Researcher: The target is a bacterial hydrogenase maturation factor, with this sequence: MCLAIPAKITEIKNDSLATVDILGVTRDIALDLTPNAGVGDFVLVHAGFAIEVVDPEYAQETIDLVKQFPELIGAELPSAEVSAREETLR

The starting design is a 90-residue minibinder: SEREVREDIRRFREGMGKIKREARKHAEKDPRYREALDLLERDYSSPEEFVENLERAAAIMEKNPELRKYASVLNFMASVLRSRIAEAAQ

Folding the sequences together gives this model.
Amino acid sequence: MCLAIPAKITEIKNDSLATVDILGVTRDIALDLTPNAGVGDFVLVHAGFAIEVVDPEYAQETIDLVKQFPELIGAELPSAEVSAREETLR
Amino acid sequence: SEREVREDIRRFREGMGKIKREARKHAEKDPRYREALDLLERDYSSPEEFVENLERAAAIMEKNPELRKYASVLNFMASVLRSRIAEAAQ
Repeated sequence: MCLAIPAKITEIKNDSLATVDILGVTRDIALDLTPNAGVGDFVLVHAGFAIEVVDPEYAQETIDLVKQFPELIGAELPSAEVSAREETLR
Repeated sequence: SEREVREDIRRFREGMGKIKREARKHAEKDPRYREALDLLERDYSSPEEFVENLERAAAIMEKNPELRKYASVLNFMASVLRSRIAEAAQ
């Protein structure tokens, strides 16, 4: 599943694992496909991997636009978190 | 529930005015975006069809850098709705 909303890297845990913030929700992702990504970068996430480092202006504009849809903010964060947790904990 | 999915679709359609307006503006310059606009305004017979139409419109729009952020929002909406449709089917 591709998350179209940019995620901001907040911490590099090790060579291949980072924590990202997606609309206020944190999750861990793999950096194997974007090894040069660092803290403060925005990335697109697919299947638990960062797949592209995106332009910060584009990232911020996209996030700001999503915030204009309250139904996306409130409902999607719990759904995305549940899906990621379920894949991890199975 | 199925009722909640239909309500979400109604809210998304009501909130798409800005996205449709930007697509229409570009459709005057490049007819590819007329198809994207038609998809966003198209009646649907099922929630799955609506989601498919969002994804198709997003794919057209993301080819234009000025519209890429709107395409990202449409893809995010589609992802949210697919998750809710799957839940309603369980």

How does it sit on the target?

Modeller: All structures and binding effects here are model predictions, with no experiment behind them. The binder mainly uses helix 4, whose Y70, V73, F76, M77 and V80 cover a hydrophobic patch formed by target I5, L23, L65, V66, F69 and L72. Beside it, binder R68 and K69 form salt bridges with target E52 and E61 respectively, and binder S72 hydrogen-bonds to target Y58. From helix 1, R11 and F12 reach target E71.

Researcher: Each round mutates the best design so far, the template. What does V73I do?

Modeller: It is expected to reduce affinity sharply. Binder V73, on helix 4, rests against target L65 and F69, while the isoleucine variant cannot be placed reliably. Isoleucine is only one carbon larger, so the site may have little spare room.

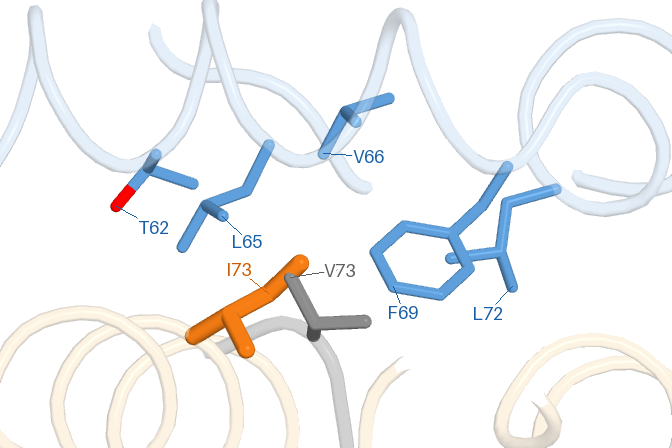
V73I near target L65, V66 and F69, with the old side chain gray, the new one orange and target residues blue. Each close-up shows one of several predicted models, with close polar atoms joined by dashes; the text follows the consensus of the predictions, so the two can differ.

Researcher: What about F12Y, on helix 1?

Modeller: That is expected to hurt. Binder F12 lies against target E71 and L72, and with tyrosine the binding arrangement becomes uncertain. The added hydroxyl may be costly to bury, though there are no dependable new contacts to confirm this.

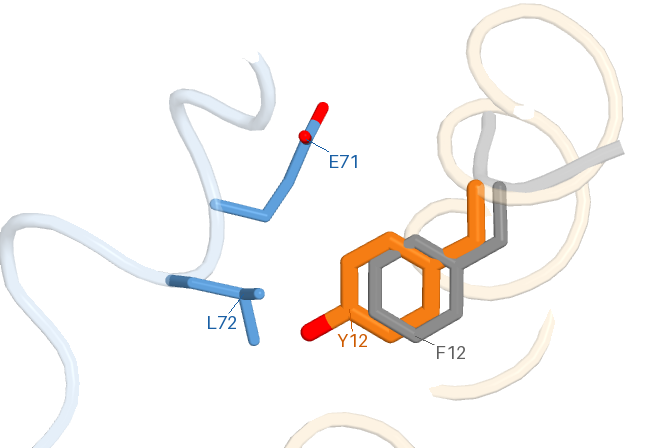
F12Y beside target E71 and L72.

Researcher: And F12I?

Modeller: This mutation is expected to enhance affinity greatly, and it enters the template. Isoleucine keeps the contacts with target E71 and L72, while binder K69 gains packing against target E61 and binder V73 reaches target V66. A smaller hydrophobic side chain on helix 1 may let helix 4 settle more closely.

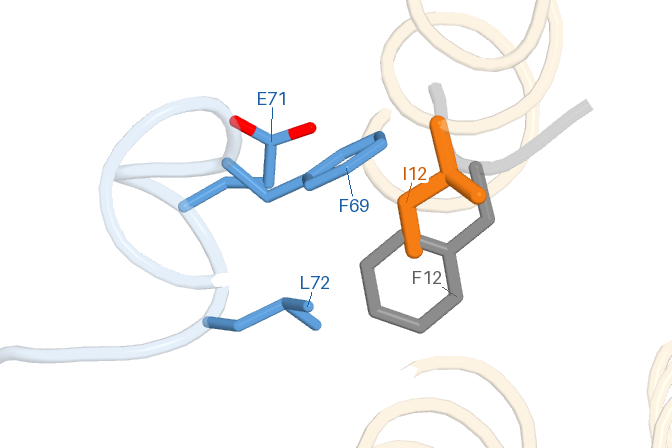
F12I with target F69, E71 and L72.

Researcher: How does F76Y fare on helix 4?

Modeller: It is expected to help, and is carried forward. Both rings contact target I5, L23, V66, L72 and L77. In this prediction tyrosine drops the contact with target P78, and binder I12 loses target L72, so the contacts don't explain the gain. The aromatic bulk is preserved, and no hydrogen bond to the target appears for the hydroxyl.

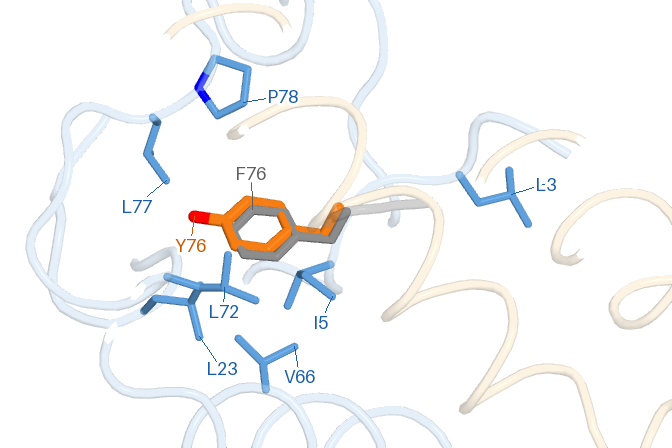
F76Y among target I5, L23, V66, L72, L77 and P78.

Researcher: What happens with I12T?

Modeller: A large loss of affinity is expected. In the current template, binder I12 leans on target F69; the threonine variant has no trustworthy placement. Threonine is branched like isoleucine but smaller and polar, which suggests that hydrophobic surface matters here more than branching.

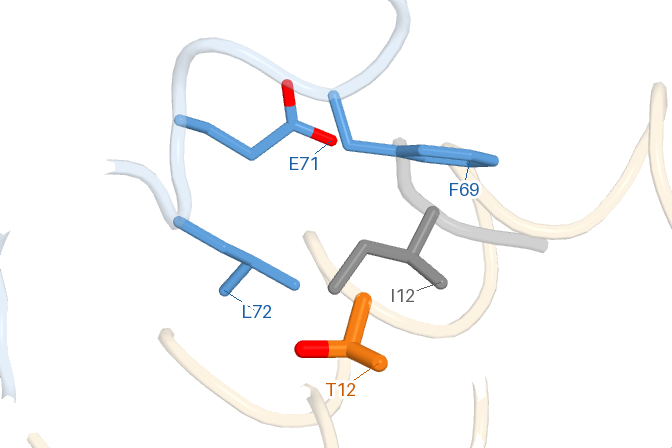
I12T near target F69, E71 and L72.

Researcher: And V73S?

Modeller: It is expected to hurt badly. Binder V73 now nestles among target L65, V66 and F69, and serine leaves the complex poorly defined. A small polar side chain would probably underfill this greasy site. Taken with V73I, that points to a need for both nonpolar character and a close size match.

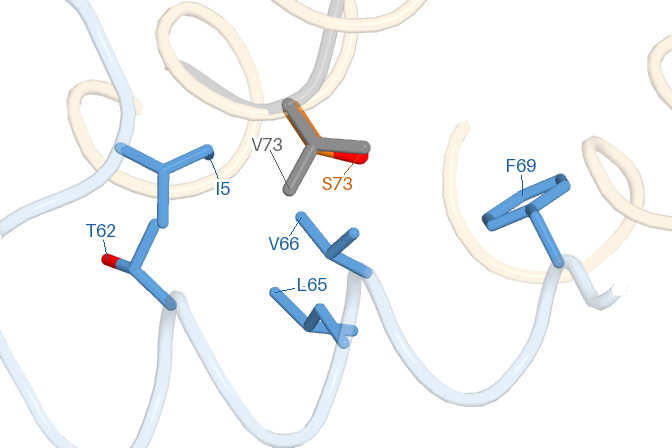
V73S laid onto the earlier design's pose, with target L65, V66 and F69.

Researcher: What does N75Y do on helix 4?

Modeller: It is expected to reduce affinity, so the template keeps asparagine. Binder N75 only grazes target M1, and tyrosine merely brushes target A4. The larger side chain finds no substantial packing, but such faint contacts leave the loss unexplained.

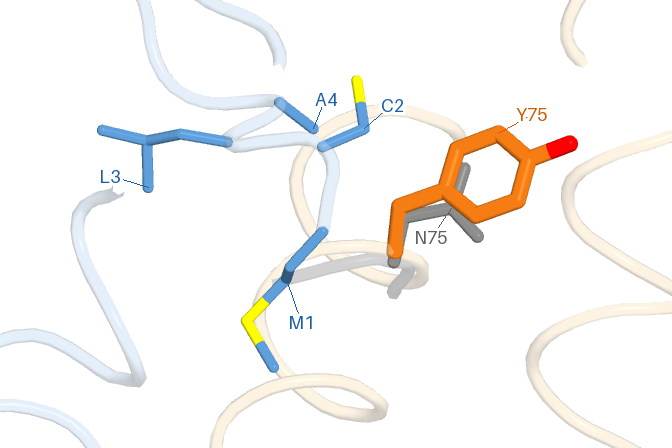
N75Y beside target M1, C2, L3 and A4.

Researcher: How about R68W, on the same helix?

Modeller: Tryptophan is expected to hurt. Binder R68 pairs with target E52 and lies along target Y58. The new ring keeps Y58 and reaches target L3, but cannot form the salt bridge. Binder S72 also gains contact with L3 while losing its hydrogen bond to Y58. The extra packing apparently fails to repay the lost polar interactions.

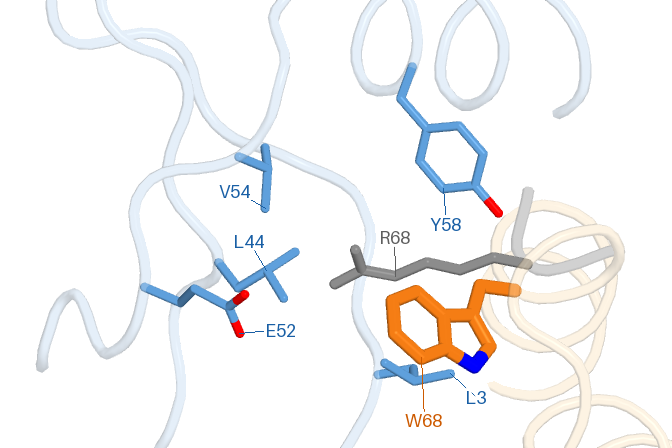
R68W with target L3, E52 and Y58.

Researcher: And R68E?

Modeller: Affinity is expected to fall steeply. The salt bridge to target E52 disappears, contact with target Y58 becomes marginal, and binder K69 loses its contact with target T62. Glutamate may be repelled by E52, and it offers little of the packing that tryptophan does, which could explain the heavier penalty.

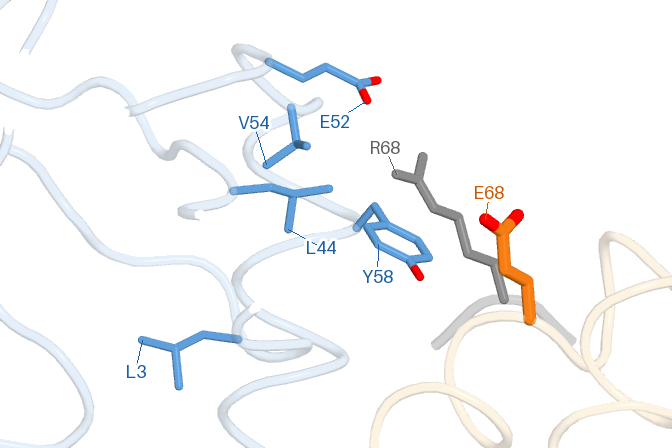
R68E near target E52 and Y58.

Researcher: What comes of K18E, on helix 1?

Modeller: It is expected to enhance affinity and joins the template. Binder K18 rests on target L65, whereas glutamate only skims target L65 and Q68. Binder E87 also comes close to the similarly charged target E76. Neither change accounts for the gain. Glutamate might suit the neighbouring lysines and arginines of its own helix, but that is conjecture.

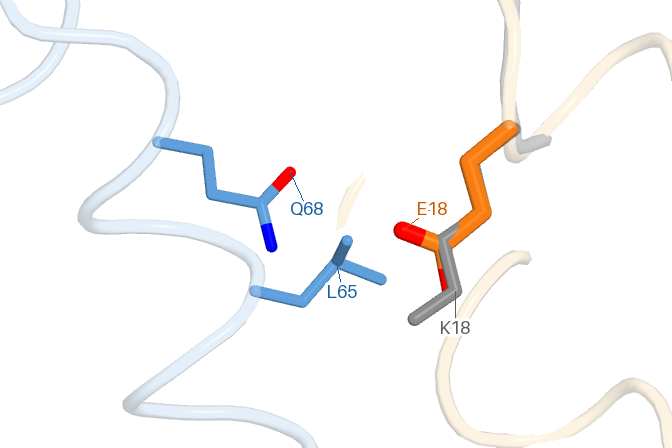
K18E beside target L65 and Q68.

Researcher: What does Y76M do?

Modeller: It is expected to reduce affinity greatly. In this template, binder Y76 spans target L3, I5, L23, V66, L72 and P78. Methionine retains only I5, V66 and L72. Binder I12 also loses target F69, and binder V73 loses target V66. Although binder E87 is no longer near target E76, a flexible chain seems a poor substitute for the broad ring.

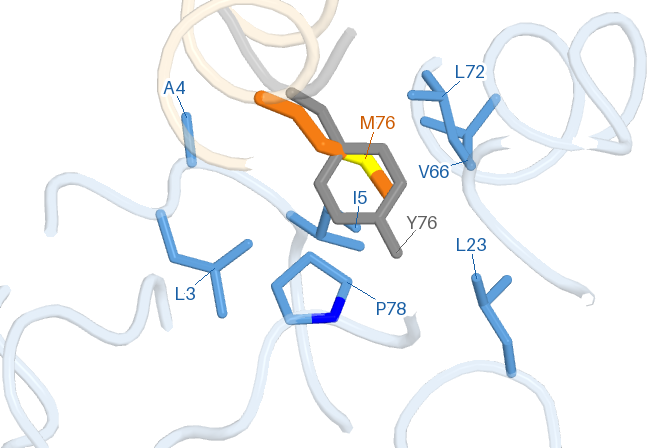
Y76M among target L3, I5, L23, V66, L72 and P78.

Researcher: And Y70M, also on helix 4?

Modeller: That mutation is expected to hurt. Binder Y70 sits against target L65, which methionine hardly reaches. The ring probably covers this part of the hydrophobic patch better than a slender chain can, so tyrosine stays.

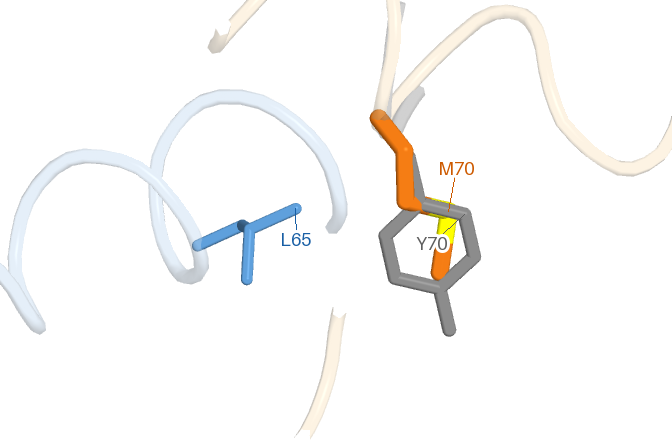
Y70M next to target L65.

Researcher: How does I12M compare with the template?

Modeller: Predicted affinity is about the same, and isoleucine remains. Methionine trades contact with target F69 for target E71 and L72. Binder D8 also meets E71, and binder K69 reaches target L65. The position appears to accept different aliphatic shapes, and the added contacts bring no clear advantage.

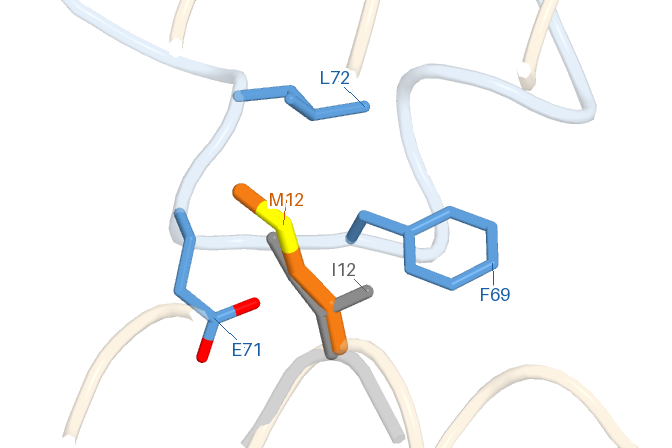
I12M with target F69, E71 and L72.

Researcher: What about Y76V?

Modeller: Valine is expected to hurt severely. It holds target I5 and V66 but gives up target L3, L23, L72 and P78. Elsewhere, binder D8 gains target E71, and binder K69 exchanges target T62 for L65. Those shifts apparently cannot compensate for a side chain too short to span the site.

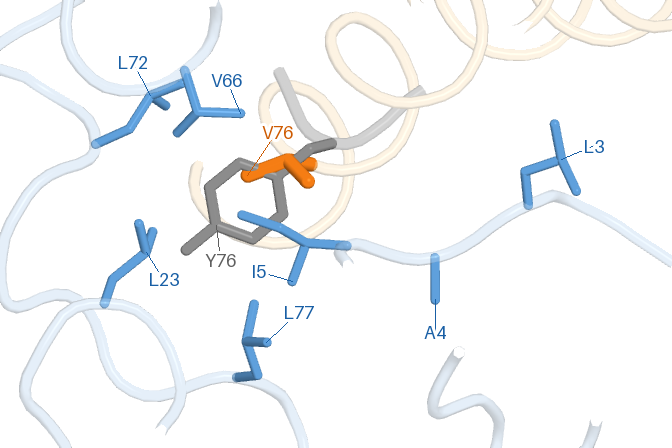
Y76V among target L3, I5, L23, V66 and L72.

Researcher: And Y76I?

Modeller: Here too, a large drop in affinity is expected. Isoleucine makes only glancing contact with target L3, I5, V66 and L72, and misses L23 and P78, although binder K69 gains target L65. Together with methionine and valine, it suggests that hydrophobicity alone is insufficient: the site seems to need the reach and flat face of an aromatic ring.

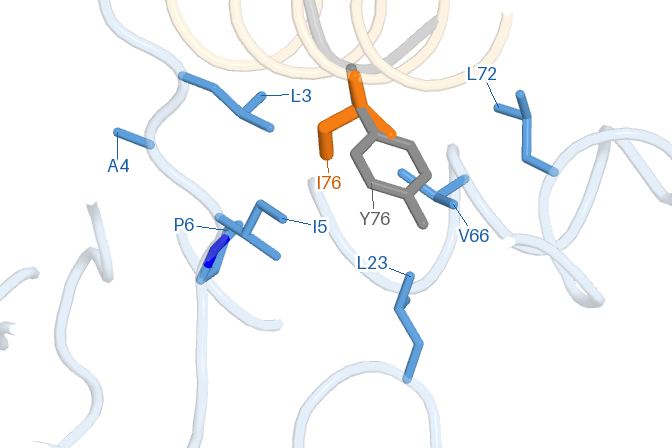
Y76I near target L3, I5, L23, V66 and L72.

Researcher: What does R84Q do, further along helix 4?

Modeller: It is expected to leave affinity essentially unchanged, and is not carried forward. Binder R84 donates a hydrogen bond to the backbone of target E71, while glutamine has no lasting contact with the target. Binder D8 gains contact with E71. That may compensate, or the hydrogen bond may be worth little where water can replace it.

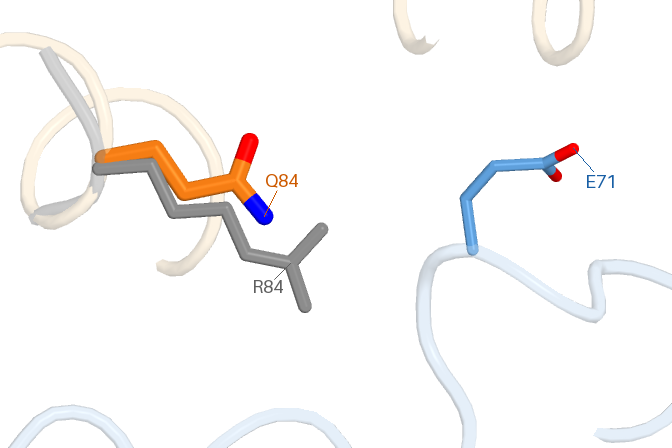
R84Q beside target E71.

Researcher: And E55Y, on helix 3?

Modeller: It is expected neither to help nor to hurt, so the template stands. Binder E55 has no consistent partner on the target, and tyrosine reaches target M1. Chain ends are often mobile, which could make that contact of little value.

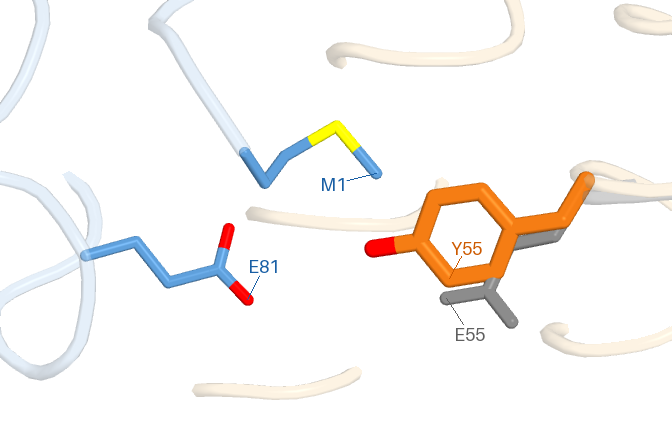
E55Y with target M1 and E81.

Researcher: Which design ranks best overall?

Modeller: The one carrying F12I/K18E/F76Y. It is expected to bind far more strongly than the starting design, and its interface is predicted with confidence. Its sequence is: SEREVREDIRRIREGMGEIKREARKHAEKDPRYREALDLLERDYSSPEEFVENLERAAAIMEKNPELRKYASVLNYMASVLRSRIAEAAQ

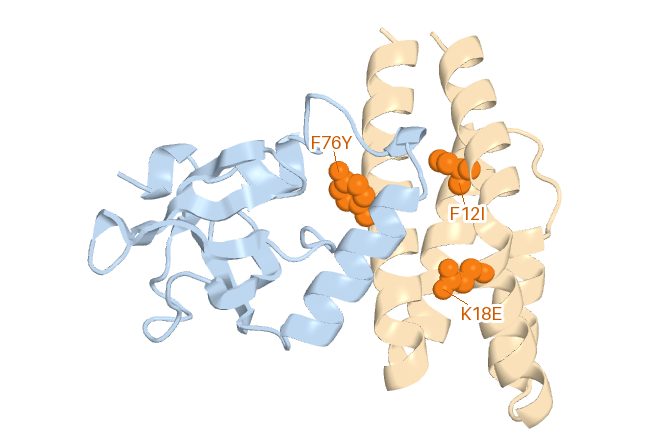
The whole final complex, with the target pale blue, the binder pale orange and the side chains that differ from the start as orange spheres.

Researcher: What does this target want from a binder?

Modeller: The predictions favor a helix fitted closely to the target's hydrophobic patch, with polar interactions alongside. Binder position 76 calls for an aromatic ring, preferably tyrosine, against target I5, L23, V66 and L72. Valine suits binder position 73, tyrosine at 70 covers target L65, and arginine at 68 both pairs with target E52 and rests on target Y58. On helix 1, position 12 does best with isoleucine or methionine, and glutamate is preferred to lysine at 18 for reasons the contacts leave open. Binder positions 55 and 84 tolerate the mutations tried.

The predictions argue against aromatic or polar side chains at binder position 12, a larger or polar one at 73, and aliphatic replacements for the rings at 70 and 76. They also disfavor tyrosine at 75 and giving up the positive charge at 68, above all by reversing it.